The target was a Sushi domain of human complement decay-accelerating factor.

Target sequence (residues unprefixed): RSCEVPTRLNSASLKQPYITQNYFPVGTVVEYECRPGYRREPSLSPKLTCLQNLKWSTAVEFCKK

Starting antibody Fv (chains H: and L:, each numbered sequentially): VH: QITLKESGPTLVKPTQTLTLTCTFSGFSLDIIRVYGSWIRQPPGKALEWLASIRRSGEEYNNPSLKSRLTVTKDTSKNQVVLTMTNMDPVDTATYYCARQTFMKRQQLTIDIWGQGTLVTVSS VL: DIQMTQSPSSLSTSVGDRVTITCRASQDIFFDVAWYQQKPGKAPKLLIYAADNLQSGVASRFSGSGSGTDFTFTISSLQPEDVATYFCQQTFSDTPTFGQGTKLEIK

Backbone model:
């Protein structure tokens, strides 16, 4: 049982090694990094978790210009 | 060696429904990072994306055509099927199936194309 | 719907020349552009993805650059086998649209 590929964000990219990963079991935590020209908003999480319903936790645009 | 092959009719009449099958060889459609896709190209004209389908079976369709398009897959046969209703002479084109793969920076890009099949819509 | 405006629509130049083709997106698409080569009578082939990443097995004379709305595809030294039509595609949205193509010929 696996989530689909992690949610795409506009201002952030999924970190290696998660970009090439083909399987995301329940409980998997993935992390993003800001795209060039954007800075992290420290109060917002750069991580998503694969939940029991096989959906990723709510994604937030944690990178701002 | 990965190959994609389109099969189906090459001539349809206006108002008929077109059904095209794409068979993947050398690679499984049961991979999360891979979508099956359909693109068409009228003779001498630009490429037009039609639809894509995820491993899960969720489809994404060109909004200008979405009432006419259905994409399904059969993972056991390693096939993706395009159905397009109410064909018209303006739909005459080469129809390509393709593999979209997540690349660096989560780019979902077509990395392998089928050879294409010309479908002519004529009375 | 995101429009990709490709320029020029056709181009004729000499072997060894530098070739430049541009695409402009109707909105900010960050780095999310791919470039394809289509030789006469053949299916397209991926050359560049994510604006500037060369696909495996593609010659190093091909390159891409740009971000935001303006993107450039370059052939550093044109070869006879590069006669083709070149397409850009935005890969930003769930409805990835193509540019209209640039037909490249040799004088």
């Amino acid at each position: 049982r696996s989530c689909e590929v992690p949610t795409r964000l506009n201002s952030a990219s999924l970190k290696q090694p998660y970009i090439t990963q083909n399987y995301f079991p329940v409980g998997t935590v993935v992390e993003y990094e800001c795209r060039p020209g954007y800075r992290r908003e420290p109060s917002l999480s750069p991580k998503l978790t694969c939940l029991q319903n096989l959906k990723w936790s709510t994604a937030v645009e944690f990178c701002k210009k | 060696q990965i190959t994609l092959k389109e099969s189906g009719p090459t001539l349809v009449k206006p108002t008929q429904t077109l059904t095209l099958t794409c068979t993947f060889s050398g690679f499984s459609l049961d991979i999360i990072r891979v979508y099956g896709s359909w693109i068409r190209q009228p003779p001498g004209k630009a490429l037009e994306w039609l639809a894509s389908i995820r491993r899960s079976g969720e489809e994404y369709n060109n909004p200008s055509l979405k009432s006419r398009l259905t994409v399904t897959k059969d993972t056991s046969k390693n096939q993706v099927v395009l159905t397009m209703t109410n064909m018209d002479p303006v739909d005459t084109a080469t129809y390509y199936c393709a593999r979209q793969t997540f690349m660096k920076r989560q780019q979902l890009t077509i990395d392998i194309w089928g050879q294409g099949t010309l479908v002519t819509v004529s009375s | 719907d995101i429009q990709m405006t490709q320029s020029p629509s056709s181009l004729s130049t000499s072997v060894g020349d530098r070739v430049t083709i541009t695409c402009r997106a109707s909105q900010d698409i960050f780095f999310d552009v791919a470039w394809y080569q289509q030789k006469p009578g053949k299916a397209p082939k991926l050359l560049i993805y994510a604006a500037d990443n060369l696909q495996s097995g593609v010659a190093s004379r091909f390159s891409g650059s740009g971000s935001g709305t303006d993107f450039t595809f370059t052939i550093s030294s044109l070869q006879p086998e590069d006669v083709a039509t070149y397409f850009c595609q935005q890969t930003f949205s769930d409805t990835p649209t193509f540019g209209q193509g640039t037909k490249l010929e040799i004088k």

All structures and binding outcomes described here were computed by a model, and none was measured.

## Variant 1: H:M103T/L:D32E/L:F92W

In the starting design, which served as the first baseline, H:M103 grazed I19 and L:D32 formed salt bridges with R8 and R35. L:F92 lay against N10 and hydrogen-bonded to R8 through its backbone. The variant ranked about level and was set aside. L:E32 kept only the R8 bridge, L:W92 spread over R8, N10 and R35 without the backbone bond, and H:T103 still only grazed I19. Gains and losses may have cancelled.

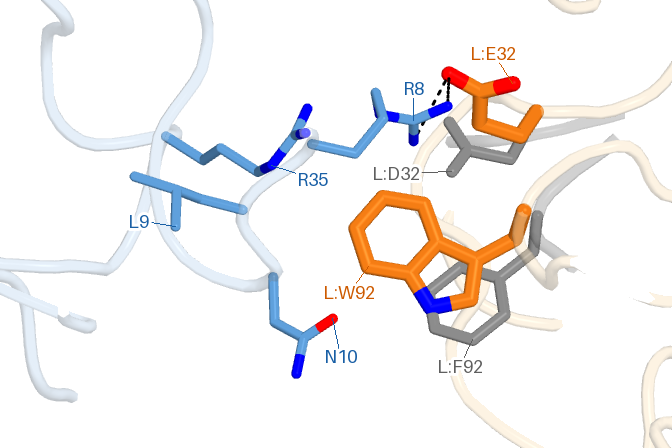
L:F92W and L:D32E near R8, N10 and R35, with old side chains gray, new ones orange and target residues blue. In every panel, a dashed line is a polar contact in that particular model; the text follows the consensus of the predictions, so the two can differ.

## Variant 2: H:I32L/H:Q106N/L:F92L

H:I32 touched V5 and N22, H:Q106 met L14 and bonded to the P6 backbone, and L:F92 engaged R8 and N10. The modelled interaction became far stronger, and this variant became the baseline. H:L32 added E4 and F24 to its predecessor's contacts, H:N106 moved to I19, and L:L92 preserved the contacts of phenylalanine. Leucine branches farther from the backbone than isoleucine and may fit the V5 and F24 surface better, although its contribution was not isolated.

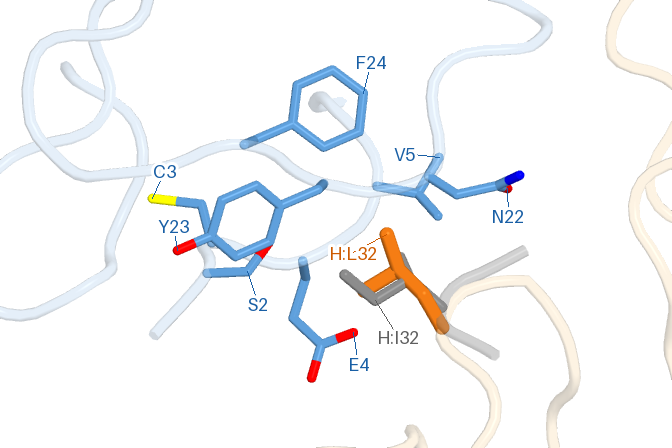
H:I32L beside target E4, V5, N22 and F24.

## Variant 3: H:N106Q/L:F31G/L:D52T

H:N106 rested on I19, L:F31 brushed R35, and L:D52 had no stable contact. The variant came out behind in the prediction and was dropped. H:Q106 recovered P6 and L14 and added a backbone bond to R8, but H:R54 and H:S56 no longer packed against E4. That loss, or a loop loosened by glycine, may have outweighed the new bonds.

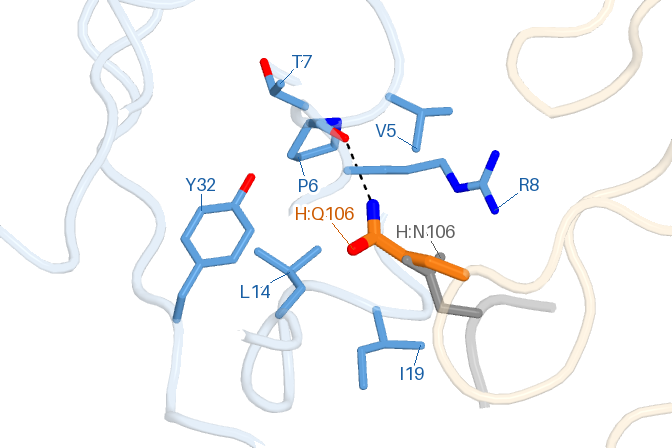
H:N106Q among target P6, R8, L14 and I19.

## Variant 4: H:K104N/H:R105L/L:Q55E

None of the replaced residues had a lasting contact with the target. The variant ranked better, and its edits were carried forward. H:L105 settled among V5, L14, I19 and F24, with a main-chain hydrogen bond to I19. H:N104 also reached I19, while neighbouring H:N106 gained S13 and the L14 backbone. Exchanging long, charged side chains for shorter, neutral ones probably let CDR-H3 lie against this hydrophobic patch.

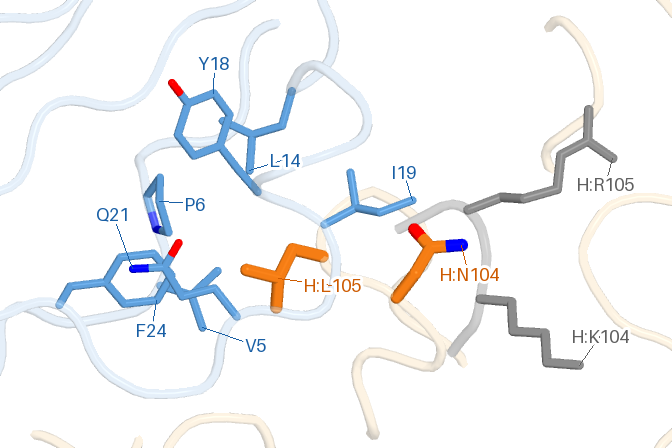
H:R105L and H:K104N near target V5, L14, I19 and F24, with the old binder superposed on the new pose.

## Variant 5: H:I31T/H:E58K/L:S93T

H:I31 and H:E58 lacked steady partners on the target, and L:S93 only skimmed R8. The prediction hardly moved, so the baseline stood. L:T93 formed a backbone hydrogen bond to R8, but H:L32 lost V5 and N22, which may have offset it.

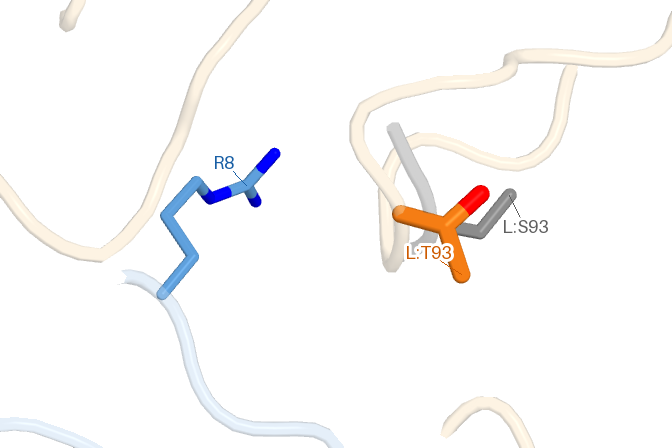
L:S93T beside target R8.

## Variant 6: H:V34I/L:S93T

The edit of L:S93, at the fringe of R8, was now paired with one at H:V34, which had no regular contact. This combination came out slightly ahead in the prediction and was retained. L:T93 only brushed R8 and N10, and H:I34 gained no partner, so the contacts did not explain the small gain.

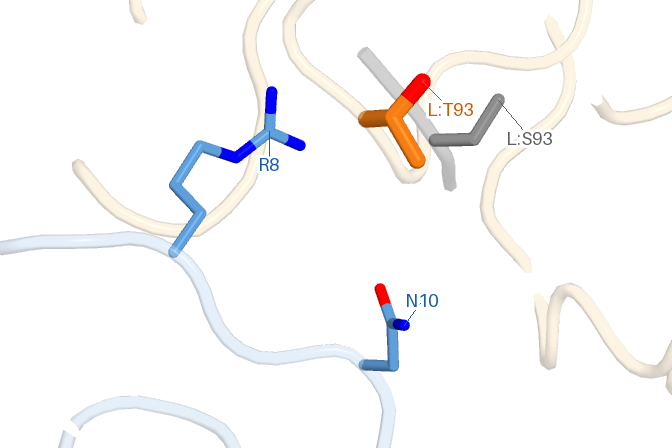
L:S93T near target R8 and N10.

## Variant 7: H:R33H/H:R55Y/L:L92W

H:R33 lay on T20 and hydrogen-bonded to N22 and the backbones of I19 and T20. H:R55 grazed S2 and E4, and the L:L92 backbone bonded to R8. The variant ranked far worse and was discarded. It could not be placed reliably on the target, leaving its contacts unknown. Histidine lacks the reach and multiple hydrogen-bond donors of arginine, a plausible cause, but the other edits may have contributed.

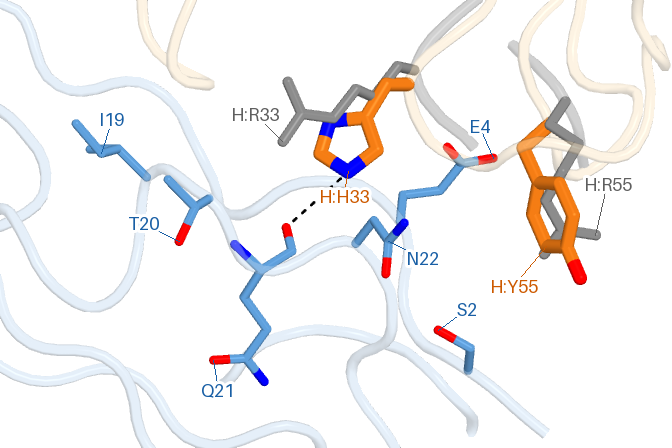
H:R33H and H:R55Y with target S2, E4, I19, T20 and N22.

## Variant 8: H:E58K/L:T95E

Neither H:E58 nor L:T95 consistently touched the target. The modelled interaction weakened, and the baseline was kept. The new side chains found no partners either. Elsewhere, H:R33 lost T20 and H:S56 its packing on E4, while CDR-L1 gained contacts with N10, P36 and Y38. This suggested a shifted pose, though no direct contact explained the shift.

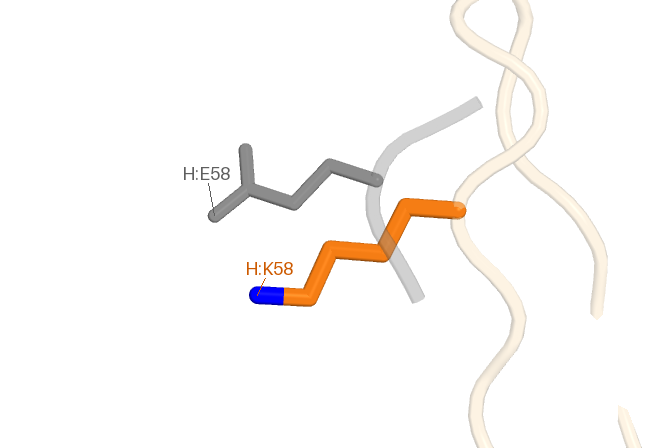
H:E58K, with no target residue near enough to be shown.

## Variant 9: H:L105S/L:L92Q

H:L105 covered V5, L14, I19 and F24, while L:L92 held R8 through its backbone. The variant fell behind in the prediction and was not kept. H:S105 contacted only L14, and the main-chain bond to I19 disappeared. L:Q92 retained R8 and added a hydrogen bond to N10. Serine is small and polar, and the new hydrogen bonds probably could not repay the lost hydrophobic burial.

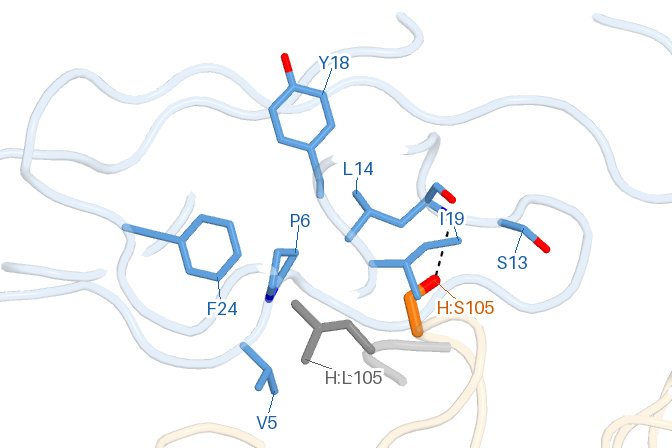
H:L105S facing target V5, L14, I19 and F24.

## Variant 10: H:T101P/H:N104K/L:D94E

H:N104 leaned on I19, L:D94 formed a salt bridge with R8, and H:T101 had no persistent contact. A far weaker modelled interaction left the baseline in place. H:K104 lost I19, L:E94 merely grazed R8, and H:L32 slipped off V5 and F24. Keeping the negative charge had not preserved the bridge, perhaps because glutamate is longer. H:P101 gained no contact but may have distorted CDR-H3.

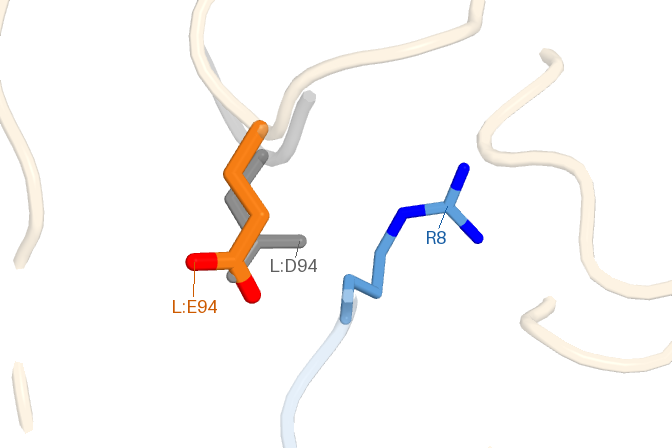
L:D94E next to target R8.

## Variant 11: H:L105Y/L:L92Y/L:T93D

H:L105 occupied the hydrophobic patch, L:L92 bonded to R8, and L:T93 lightly touched R8 and N10. The variant ranked far worse and was rejected. H:Y105 reached P6 and the Q21 backbone but gave up F24 and the main-chain bond to I19. L:Y92 added contacts with N10, and L:D93 only skimmed R8. Tyrosine may have been too bulky to sit as leucine did, although the light-chain edits could share responsibility.

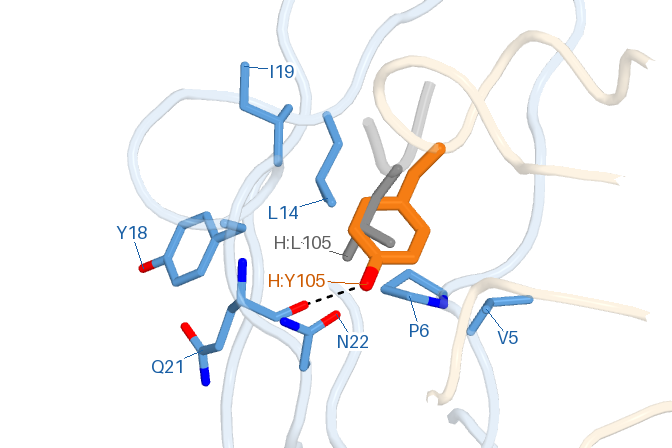
H:L105Y among target V5, P6, L14, I19 and Q21.

## Variant 12: H:Y35W/H:Q100E/L:T95E

H:Y35 made glancing contact with V5, whereas H:Q100 and L:T95 had no stable target partner. The variant came out ahead in the prediction and became the baseline. None of the new residues steadily touched the target, though H:R54 gained packing against E4. Better support of the loops is possible, but the contacts left the gain largely unexplained. L:T95E had also appeared in variant 8, with the opposite outcome.

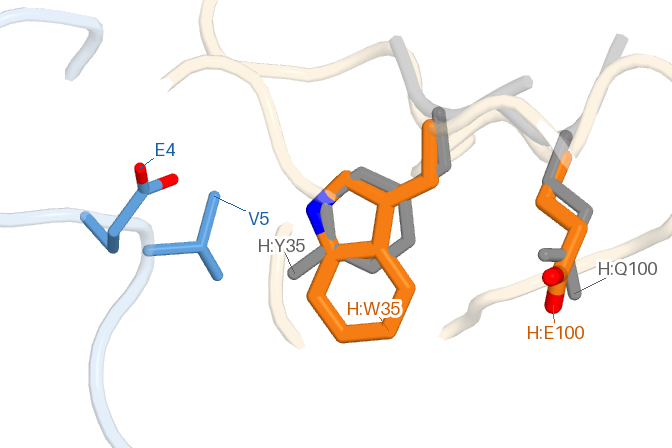
H:Y35W and H:Q100E with target E4 and V5.

## Variant 13: H:L32H/H:F102V/L:T91Q

H:L32 contacted E4, V5, N22 and F24, H:F102 lay against V5 and R8, and the L:T91 backbone bonded to R8. The prediction put this variant far behind, and it was dropped. No dependable pose emerged. A more polar residue at H:32 and a smaller one at H:102 may together have stripped the nonpolar cover from V5.

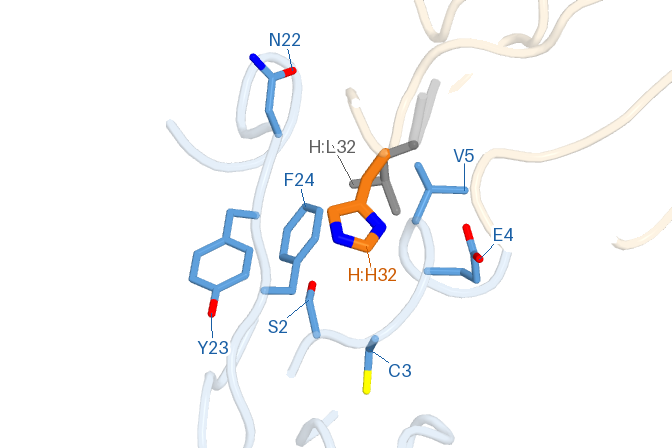
H:L32H with target E4, V5, N22 and F24.

## Variant 14: H:L32I/H:W35Y/H:N106Q

These edits restored starting residues. H:L32 spanned E4, V5, N22 and F24, H:N106 engaged S13 and L14, and H:W35 had no firm contact. The modelled interaction grew far weaker, and the baseline held. H:I32 kept only N22 and F24, H:Q106 exchanged L14 for a backbone bond to R8, and H:Y35 found no partner. The result echoed variants 2 and 12, suggesting that small differences in shape mattered without showing which mattered most.

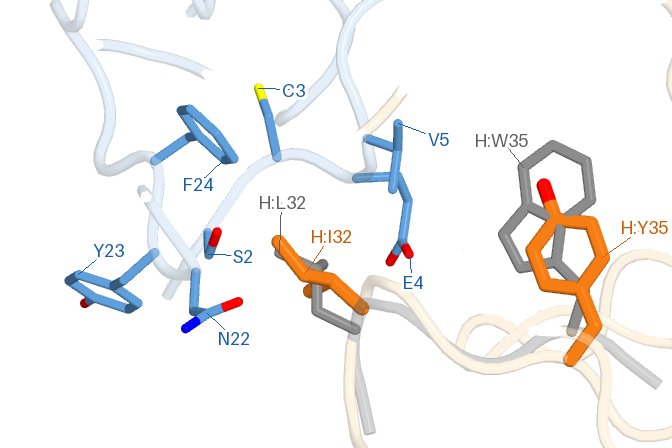
H:L32I and H:W35Y near target E4, V5, N22 and F24.

## Variant 15: H:L32V/H:N104F/H:N106Y

H:L32 sat on the surface around V5 and F24, H:N104 on I19, and H:N106 on S13 and L14. The variant ranked far worse and was set aside. H:V32 retained most of the packing, H:F104 lost I19, and H:Y106 stretched across P6, R8, L14 and I19. Meanwhile, H:L105 lost V5, L14 and its bond to I19, as if displaced by its aromatic neighbours.

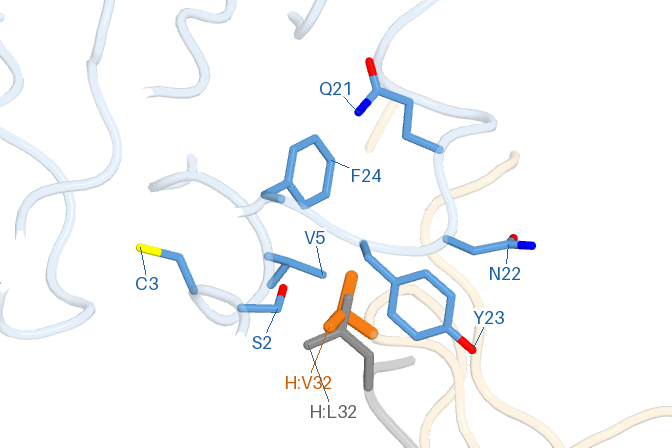
H:L32V beside target V5, N22, Y23 and F24.

## Variant 16: H:E58K/H:T101F/H:T109V

In this baseline H:E58 formed a salt bridge with K55, while neither threonine steadily met the target. The modelled interaction became slightly stronger, and the edits were adopted. The bridge vanished and none of the new residues made a lasting contact. The bridge therefore appeared dispensable, but the source of the gain was unclear.

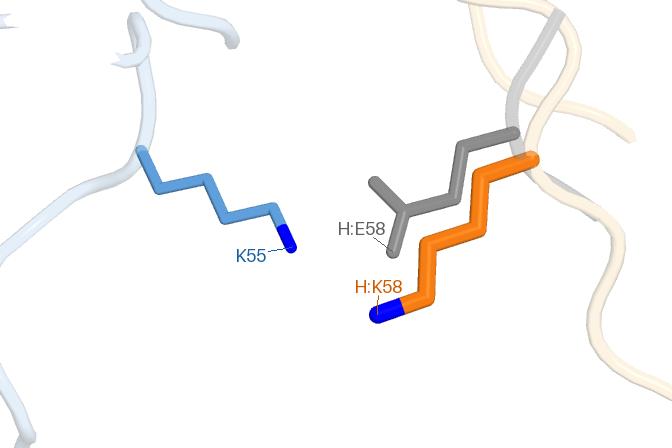
H:E58K near target K55.

## Variant 17: H:S56L/H:L105M/L:L92D

H:S56 hydrogen-bonded to E4 through both side chain and backbone, H:L105 filled the hydrophobic patch, and L:L92 bonded to R8. The variant ranked worse, leaving the baseline unchanged. H:L56 reached target L54 but lost the side-chain bond to E4. H:M105 kept the contacts of leucine and added P6, L:D92 gained a salt bridge with R35, and H:L108 lost R8. The missing hydroxyl, the flexibility of methionine or the cost of desolvating aspartate could each have outweighed the additions.

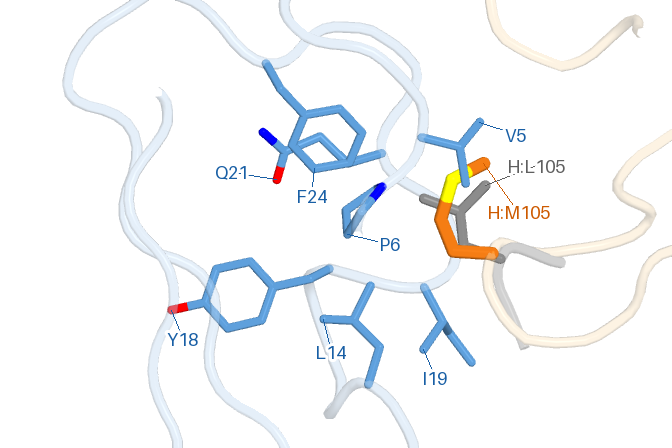
H:L105M among target V5, P6, L14, I19 and F24.

## The final design and the preferences of the target

Variant 16 was the best design overall and ranked far better than the start, combining the edits of variants 2, 4, 6, 12 and 16.

Final sequence: VH: QITLKESGPTLVKPTQTLTLTCTFSGFSLDILRIWGSWIRQPPGKALEWLASIRRSGKEYNNPSLKSRLTVTKDTSKNQVVLTMTNMDPVDTATYYCAREFFMNLNQLVIDIWGQGTLVTVSS VL: DIQMTQSPSSLSTSVGDRVTITCRASQDIFFDVAWYQQKPGKAPKLLIYAADNLESGVASRFSGSGSGTDFTFTISSLQPEDVATYFCQQTLTDEPTFGQGTKLEIK

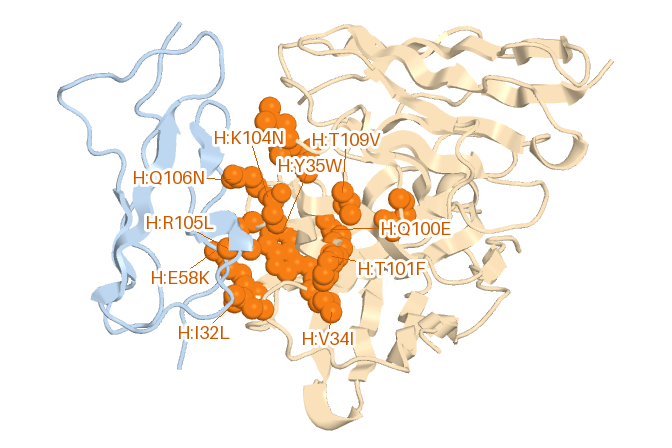
The final complex, with the target pale blue, the binder pale orange and side chains that differ from the start as orange spheres.

The predictions favored medium-sized aliphatic side chains on the target patch formed by V5, L14, I19 and F24, specifically leucine at H:32 and H:105, with H:F102 alongside on V5 and R8. Compact asparagines at H:104 and H:106 suited the flanks. At the polar rim, the preferred partners were a long donor, H:R33, for T20 and N22, and a small hydroxyl, H:S56, for E4, supported by H:R54. The target's arginines were best met by aspartates, L:D32 for R35 and L:D94 for R8, with the backbones of L:T91 and L:L92 also holding R8.

The predictions disfavored variants that replaced either heavy-chain leucine, crowded H:L105 with aromatic neighbours, shortened H:R33 or H:F102, or lengthened L:D94. Because edits always came in groups, these preferences remain inferences for any single position. Extra hydrogen bonds and salt bridges did not reliably strengthen the modelled interaction, particularly when they came at the expense of the hydrophobic fit.